Fitting a minibinder to pyruvate synthase

The chemical problem at this site on pyruvate synthase was its mixed surface. Loops, strands and helices brought together aromatic rings, aliphatic side chains, lysines and polar backbone groups. A binder had to cover nonpolar surface while compensating any polar group that it took away from water.

The target sequence was: MYEIRIHSRGGQGGVTAAKLLALAAFRDGKHATACPFYGAERRGAPVVSFVRIDDEPIKVYSQIHEPDLVIVLDTSIMDVVDVLDGLKADGTVLLNSAHPVAGCNGTCRHVDLTGIALAQNLVIAGSPILNTPVLGALAKMGVVTLPSAEQAIREMFSDERNVKAARAAYEELKI

The starting design, a 68-residue minibinder, was: GLSLNEVMAEVFQLVHEGDLKKAEKFLKKHANVNDIDLDLIKDFIPYQSDKKVLKAVYDMIKRLKEEQ

The predicted pose of the binder on its target:
């Protein structure tokens, strides 16, 4: 079982990113669960989302306390939340950042998802769309395949800029 | 305090285990059911491996909203 915890702020699409990731894994022929979106969080408040991916049916829905992967969609959360809490010793971190961030306990990777979204003019209500470019970064890391990430995005969004942003993140993330 | 997603993760776990009364008590203690959007829960049914658990959680929340 591969367990993923996503840290975002309310309104940044962390729940939608979890939904897209689960759908992409399902299109890869895997079993996946995501914690459904259950209401309006206050805009700007820290939010946690959970995703599980496995070759076998999943019978666990509880919080993920010891993730294999931590995704941080807004690094300012790290000032108020220990986003690395419980990360496995060989676990990985994906940061929405143009620059490396010191203090990672596992393999720390970064990509400027915000810059990619802005370059594609992917903005809703003044906020860059992060939930689709992050799928491209996850595909580069091998969490899901790129074709399934693109299919999941197209099933949820008709605007092709979302797929272009995911491809840009896939190409930009260095492994 | 737990975020709404953290509360709902535990609610889903308790419902999966068959502990519906415990799930209801936990939900009411940690969240306002009126803040939960039932249409968003329904939209996640295709993305869950166990649609029966999601349906049970949906029905519980719908009932609790109607009781308030």
């Amino acid at each position: 079982m591969y367990e993923i915890r996503i840290h975002s702020r309310g309104g940044q699409g962390g729940v939608t990113a979890a939904k897209l990731l689960a759908l992409a894994a399902f299109r890869d022929g895997k079993h996946a669960t995501a914690c459904p979106f259950y209401g309006a969080e206050r805009r700007g408040a820290p939010v946690v989302s959970f995703v599980r991916i496995d070759d076998e049916p999943i019978k666990v829905y509880s919080q993920i306390h010891e993730p294999d992967l931590v995704i941080v969609l807004d690094t300012s959360i790290m000032d108020v939340v220990d986003v690395l809490d419980g990360l496995k010793a060989d676990g990985t971190v994906l940061l929405n950042s143009a620059h490396p961030v010191a203090g990672c306990n596992g393999t720390c990777r970064h990509v400027d998802l915000t810059g990619i979204a802005l370059a594609q003019n992917l903005v809703i209500a003044g906020s860059p769309i992060l939930n689709t470019p992050v799928l491209g970064a996850l595909a580069k890391m091998g969490v899901v395949t790129l074709p399934s990430a693109e299919q999941a995005i197209r099933e949820m969004f008709s605007d092709e800029r979302n797929v272009k942003a995911a491809r840009a993140a896939y190409e930009e993330l260095k492994i | 305090g737990l975020s709404l997603n953290e509360v709902m993760a535990e609610v889903f776990q308790l419902v999966h285990e068959g502990d519906l009364k415990k799930a209801e008590k936990f939900l009411k203690k940690h969240a306002n059911v009126n803040d939960i959007d039932l249409d968003l829960i329904k939209d996640f049914i295709p993305y869950q491996s166990d649609k029966k658990v999601l349906k049970a959680v949906y029905d519980m929340i719908k009932r609790l909203k109607e009781e308030q």

All structures and effects described here came from computation, and none was measured by experiment. In each round, a script made replacements in the best binder so far, called the baseline, and the variant was compared with it.

1. The replacement p.Asn32Asp was strongly favored by the calculation and became the baseline. This binder loop position had no lasting contact with the target as either amide or carboxylate. Elsewhere, the binder's Asn5 moved its hydrogen bond from the backbone of target Val48 to that of Tyr38. Binder Gln13 gained a bond to the target's Lys59 backbone, and binder Asp37 came against Tyr38. The effect was presumably indirect, and the contacts did not reveal its cause.

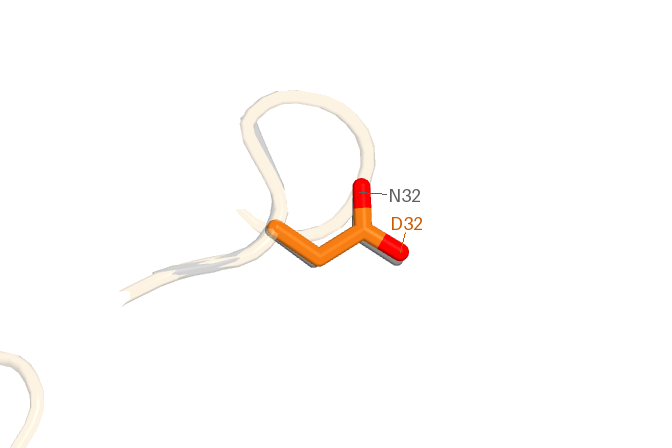
The p.Asn32Asp site, with the old binder laid onto the new pose, the old side chain gray, the new one orange and no target residue (blue in other close-ups) near enough to draw. These views use one predicted model apiece and draw its polar contacts as dashes; only those that persist from model to model count as bonds in the text.

2. The calculation strongly disfavored p.Gln48Ile, and the baseline stayed. From a binder loop, Gln48 had rested against target Thr33 and hydrogen-bonded to the backbone of Ala34. Isoleucine only grazed Ala32 and Thr33, and the binder shifted on the target. A branched hydrocarbon cannot replace an amide's hydrogen bond, which probably mattered beside this target strand.

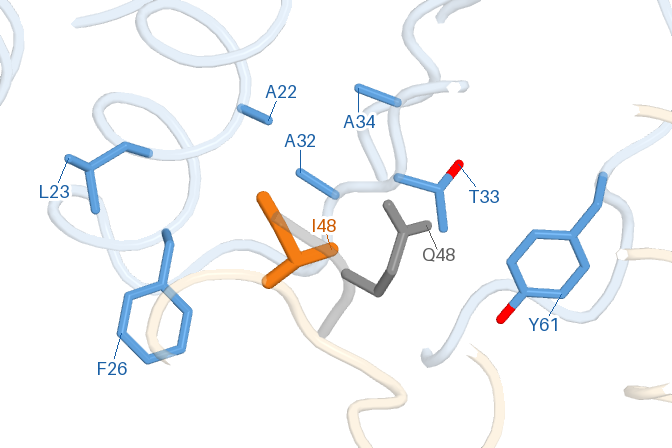
The p.Gln48Ile replacement with target residues including Ala32, Thr33 and Ala34.

3. The pair p.His16Tyr + p.Val53Pro was favored by the calculation, and both were carried forward. In the binder's first helix, Tyr16 kept histidine's contacts with target Lys59 and Tyr61 but lost its hydrogen bond to the Lys59 backbone. In the fourth helix, Pro53 only brushed Tyr61, which valine had leaned against. The larger ring at 16 may have covered the surface better, or proline may have stiffened its surroundings, but neither could be credited alone.

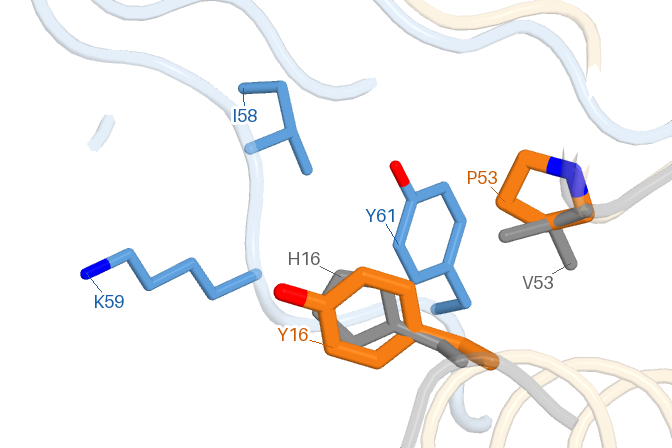
The p.His16Tyr + p.Val53Pro replacements with target Ile58, Lys59 and Tyr61.

4. With p.Asn5Glu + p.Tyr47Asp, the design was strongly disfavored by the calculation and was dropped. Asn5, in the first helix, had touched target Phe37 and bonded to the backbone of Tyr38 and Val48. Tyr47, in a loop, had lain against target Lys19, Leu23 and Met156, with a main-chain hydrogen bond to Ala34. The variant could not be placed reliably, so its contacts were unknown. Losing a hydrogen-bond donor or losing an aromatic ring could each have been responsible.

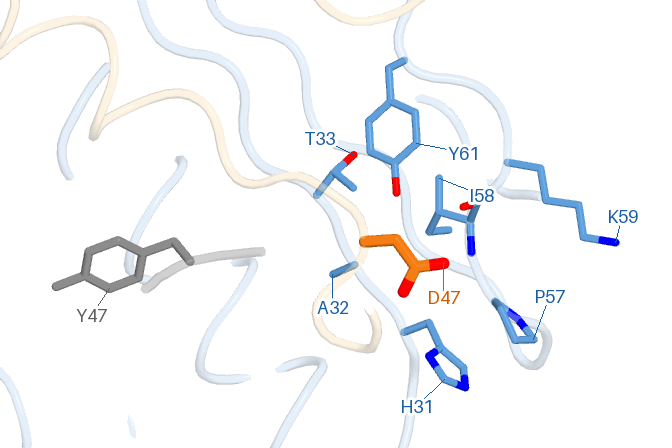
The p.Tyr47Asp replacement, with the variant laid onto the earlier design's pose, near target residues including His31, Thr33 and Tyr61.

5. The calculation was indifferent to p.His30Asn, which was not kept. Neither side chain at this position in the second helix made a persistent target contact. Binder Leu40 lost touch with target Pro36, at no evident cost. Exchanging polar residues away from the interface apparently mattered little here.

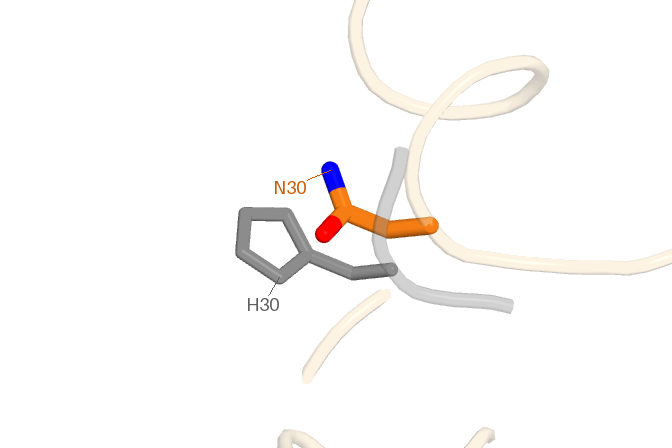
The p.His30Asn site, with no target residue close enough to draw.

6. The combination p.Tyr16His + p.Gln48Arg was strongly disfavored by the calculation and left the baseline unchanged. His16 recovered its hydrogen bond to the target's Lys59 backbone. Arg48 touched target Thr33 and Tyr61 but lacked glutamine's bond to Ala34. That loss echoed round 2 and made the long, charged arginine a reasonable suspect, although the simultaneous return to histidine prevented a firm assignment.

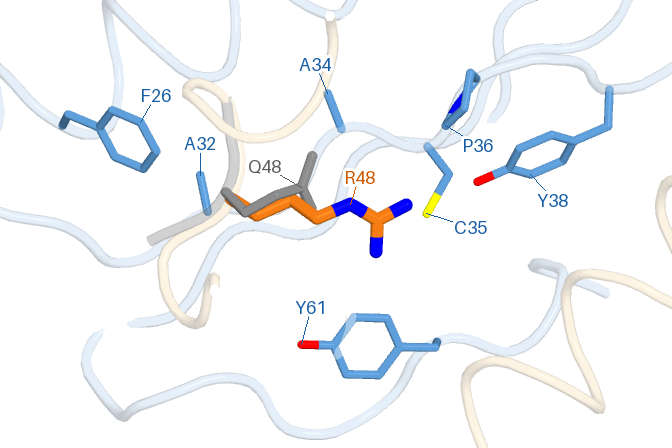
The p.Gln48Arg replacement with target residues including Ala34, Pro36 and Tyr61.

7. Next, p.Asp43Thr was favored by the calculation and joined the baseline. Asp43, in the third helix, had formed a salt bridge with target Lys19, and threonine made a hydrogen bond to the same lysine. Binder Leu54 also gained contact with target Pro36, while binder Leu40 lost it. A neutral hydroxyl may have satisfied the lysine at a lower cost in shed water than a carboxylate.

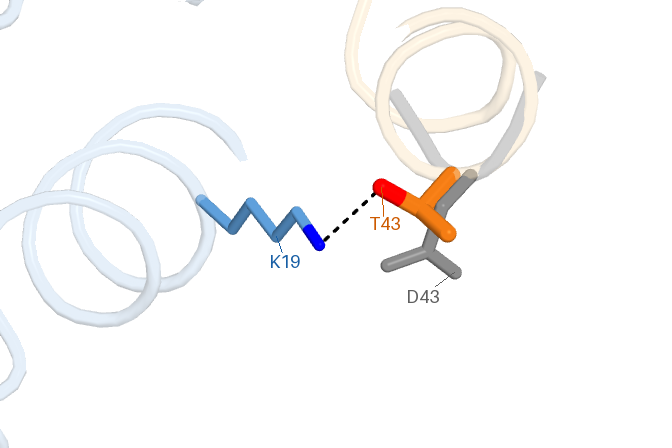
The p.Asp43Thr replacement with target Lys19.

8. The calculation disfavored p.Phe44Leu, so phenylalanine remained. From the third helix, its ring had spanned target Val15, Lys19, Ala34, Cys35 and Pro36. Leucine reached only Lys19 and Pro36, and a new main-chain bond between binder Asp35 and target Ala40 did not make up the difference. Hydrophobicity alone seemed insufficient where a broad, flat ring had fitted.

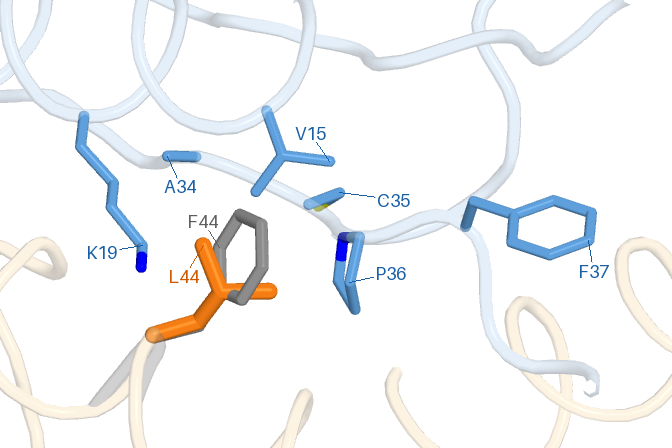
The p.Phe44Leu replacement with target Val15, Lys19, Ala34, Cys35, Pro36 and Phe37.

9. The variant p.Gln13Asp was strongly disfavored by the calculation and discarded. Gln13 had reached from the first helix to hydrogen-bond with the backbone of target Lys59, Tyr61 and Ser62. Aspartate held no lasting contact there. It is shorter and cannot donate a hydrogen bond when ionized, which likely left this target loop without a partner.

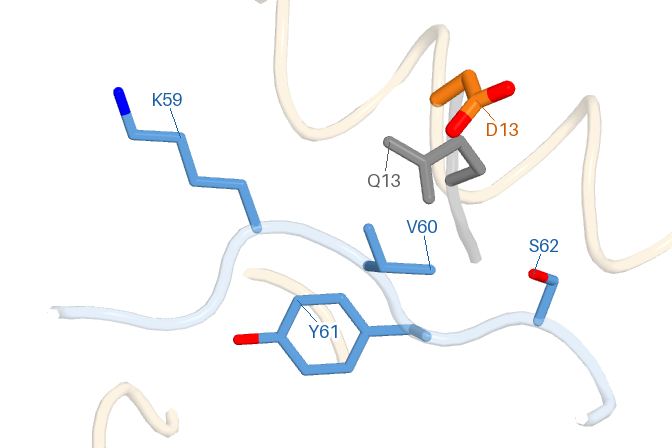
The p.Gln13Asp replacement with target Lys59, Val60, Tyr61 and Ser62.

10. Tested alone, p.Tyr47Glu was strongly disfavored by the calculation, and Tyr47 was retained. As in round 4, no dependable arrangement of the complex emerged. Target Lys19 might have seemed a natural partner for an acid, but tyrosine had also covered Leu23 and Met156. This suggested a largely nonpolar patch, poorly suited to a carboxylate.

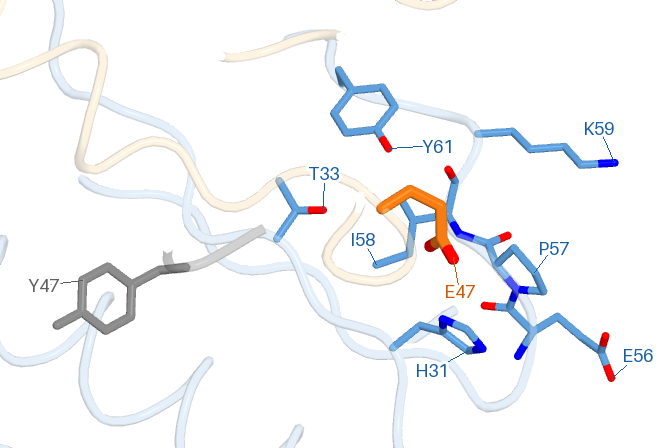
The p.Tyr47Glu variant laid onto the earlier design's pose, near target residues including His31, Thr33 and Tyr61.

11. The calculation favored p.Ala9Gly, making it part of the baseline. Alanine, in the first helix, had sat against target Ser62 and Gln63, whereas glycine made only faint contact with these and with Tyr38 and Tyr61. Glycine usually costs helix stability, but removing the methyl group may have let the helix settle more comfortably. The contacts alone did not establish this.

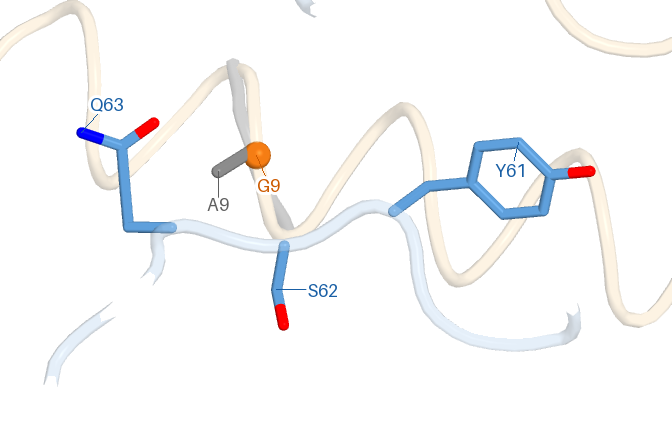
The p.Ala9Gly replacement with target Tyr61, Ser62 and Gln63.

12. The charge reversal p.Glu6Lys was neither favored nor disfavored by the calculation, and Glu6 stayed. Both side chains merely skimmed target Gln63 from the first helix. With so light a contact and a neutral partner, the sign of the charge appeared unimportant.

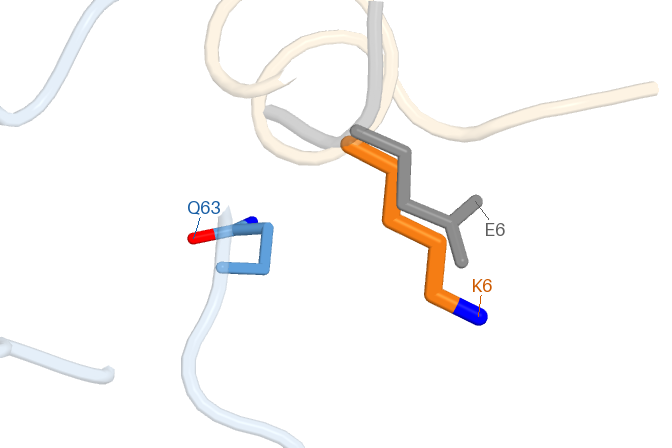
The p.Glu6Lys replacement with target Gln63.

13. The replacement p.Gln48Pro was strongly disfavored by the calculation and set aside. Proline lay against target Phe26 and His31, giving up Thr33 and the hydrogen bond to Ala34. Binder Thr43 also lost its bond to target Lys19, and binder Asp37 its main-chain bond to Tyr38. Like isoleucine, proline offered no polar side chain, and its rigid ring may also have reshaped the loop.

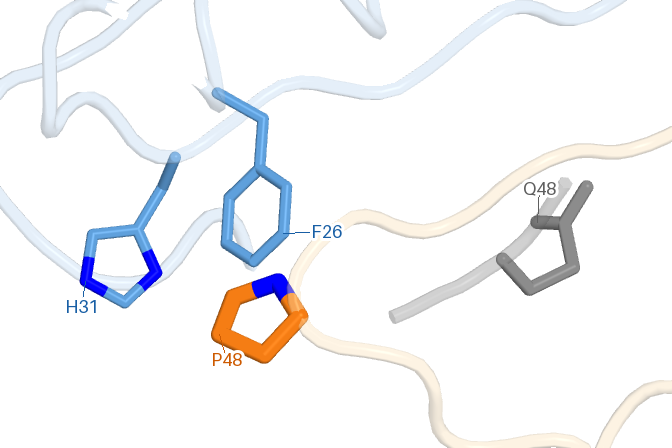
The p.Gln48Pro replacement, with the old binder laid onto the new pose, beside target Phe26 and His31.

14. The calculation strongly disfavored p.Asn5Trp, leaving the baseline as it was. Asparagine had touched target Phe37 and bonded to the Tyr38 backbone. Tryptophan instead lay against Tyr38, Phe50 and Gln63 without that bond, and binder Met8 and Asp37 lost their own interactions with target Tyr38. The bulky ring probably disturbed a snug arrangement around this loop.

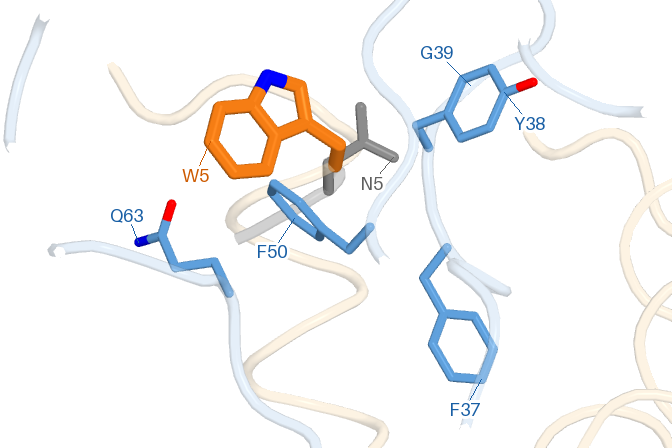
The p.Asn5Trp replacement with target Phe37, Tyr38, Gly39, Phe50 and Gln63.

15. For p.Tyr47Phe, the calculation showed no real preference, and tyrosine was kept. Phenylalanine preserved the contacts with target Lys19, Leu23 and Met156, along with the main-chain bond to Ala34. Together with the acidic variants, this implied that the ring mattered and the hydroxyl was dispensable.

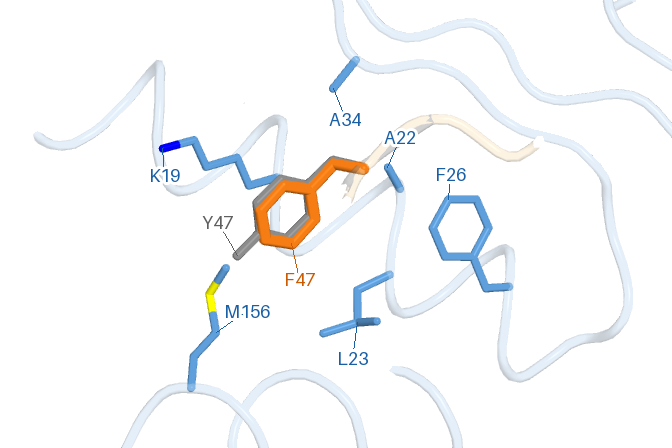
The p.Tyr47Phe replacement with target residues including Lys19, Leu23, Ala34 and Met156.

16. The calculation treated p.Leu4Ile as about equal to the baseline, which therefore stood. Near the start of the first helix, leucine had rested on target Tyr38, while isoleucine lightly touched Tyr38 and Gly39. This position seemed to tolerate either hydrophobic shape.

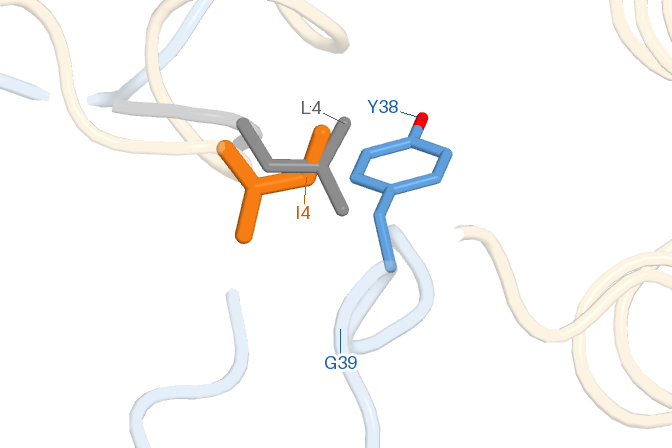
The p.Leu4Ile replacement with target Tyr38 and Gly39.

17. The pair p.Phe44Tyr + p.Gln48Leu was strongly disfavored by the calculation and was not adopted. The variant gave no trustworthy model of the complex. Tyrosine added a hydroxyl where Phe44 had fitted among target Val15, Cys35, Pro36 and their neighbors, while leucine removed the amide that had bonded to Ala34. Earlier rounds cast suspicion on the loss of Gln48, but the hydroxyl's effect remained unresolved.

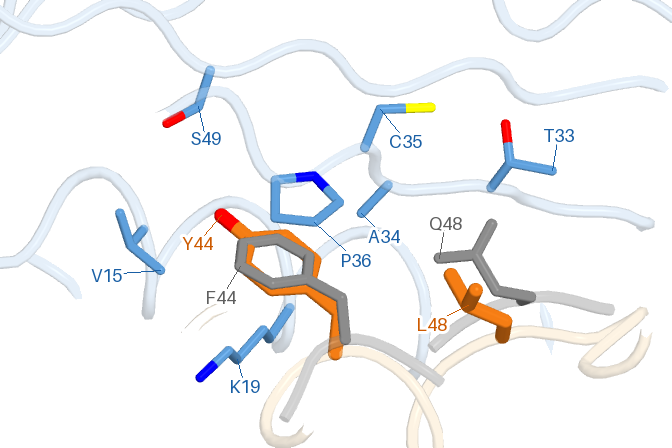
The p.Phe44Tyr + p.Gln48Leu replacements with target residues including Val15, Thr33, Ala34 and Pro36.

The best design overall was the baseline from round 11, carrying p.Ala9Gly + p.His16Tyr + p.Asn32Asp + p.Asp43Thr + p.Val53Pro. It was strongly favored over the start, and its interface was predicted with confidence.

Its sequence was: GLSLNEVMGEVFQLVYEGDLKKAEKFLKKHADVNDIDLDLIKTFIPYQSDKKPLKAVYDMIKRLKEEQ

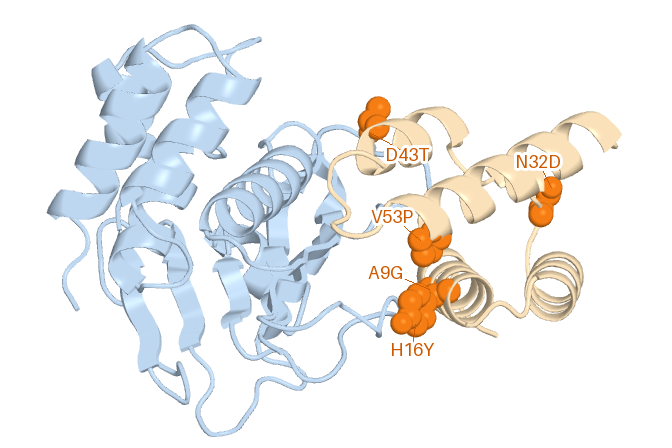
The final complex, with the target pale blue, the binder pale orange and side chains that differ from the start as orange spheres.

For this target, the predictions favored aromatic rings on nonpolar patches and neutral amides facing the backbone. The rings were binder Phe44, over target Val15, Lys19 and Ala34 to Pro36, and tyrosine or phenylalanine at binder position 47, against Lys19, Leu23 and Met156. The amides were binder Asn5, Gln13 and Gln48, bonded respectively to target Tyr38, the Lys59 to Tyr61 stretch, and Ala34. Around them, binder Leu4, Met8 and Ile41 covered target Tyr38, and binder Phe12 and Tyr16 covered Tyr61.

The predictions also preferred threonine at binder position 43, glycine at 9 and aspartate at 32, with Tyr16 and Pro53 supported only as a pair. They argued against acids at 13 or 47, leucine at 44, tryptophan at 5, and giving up glutamine at 48.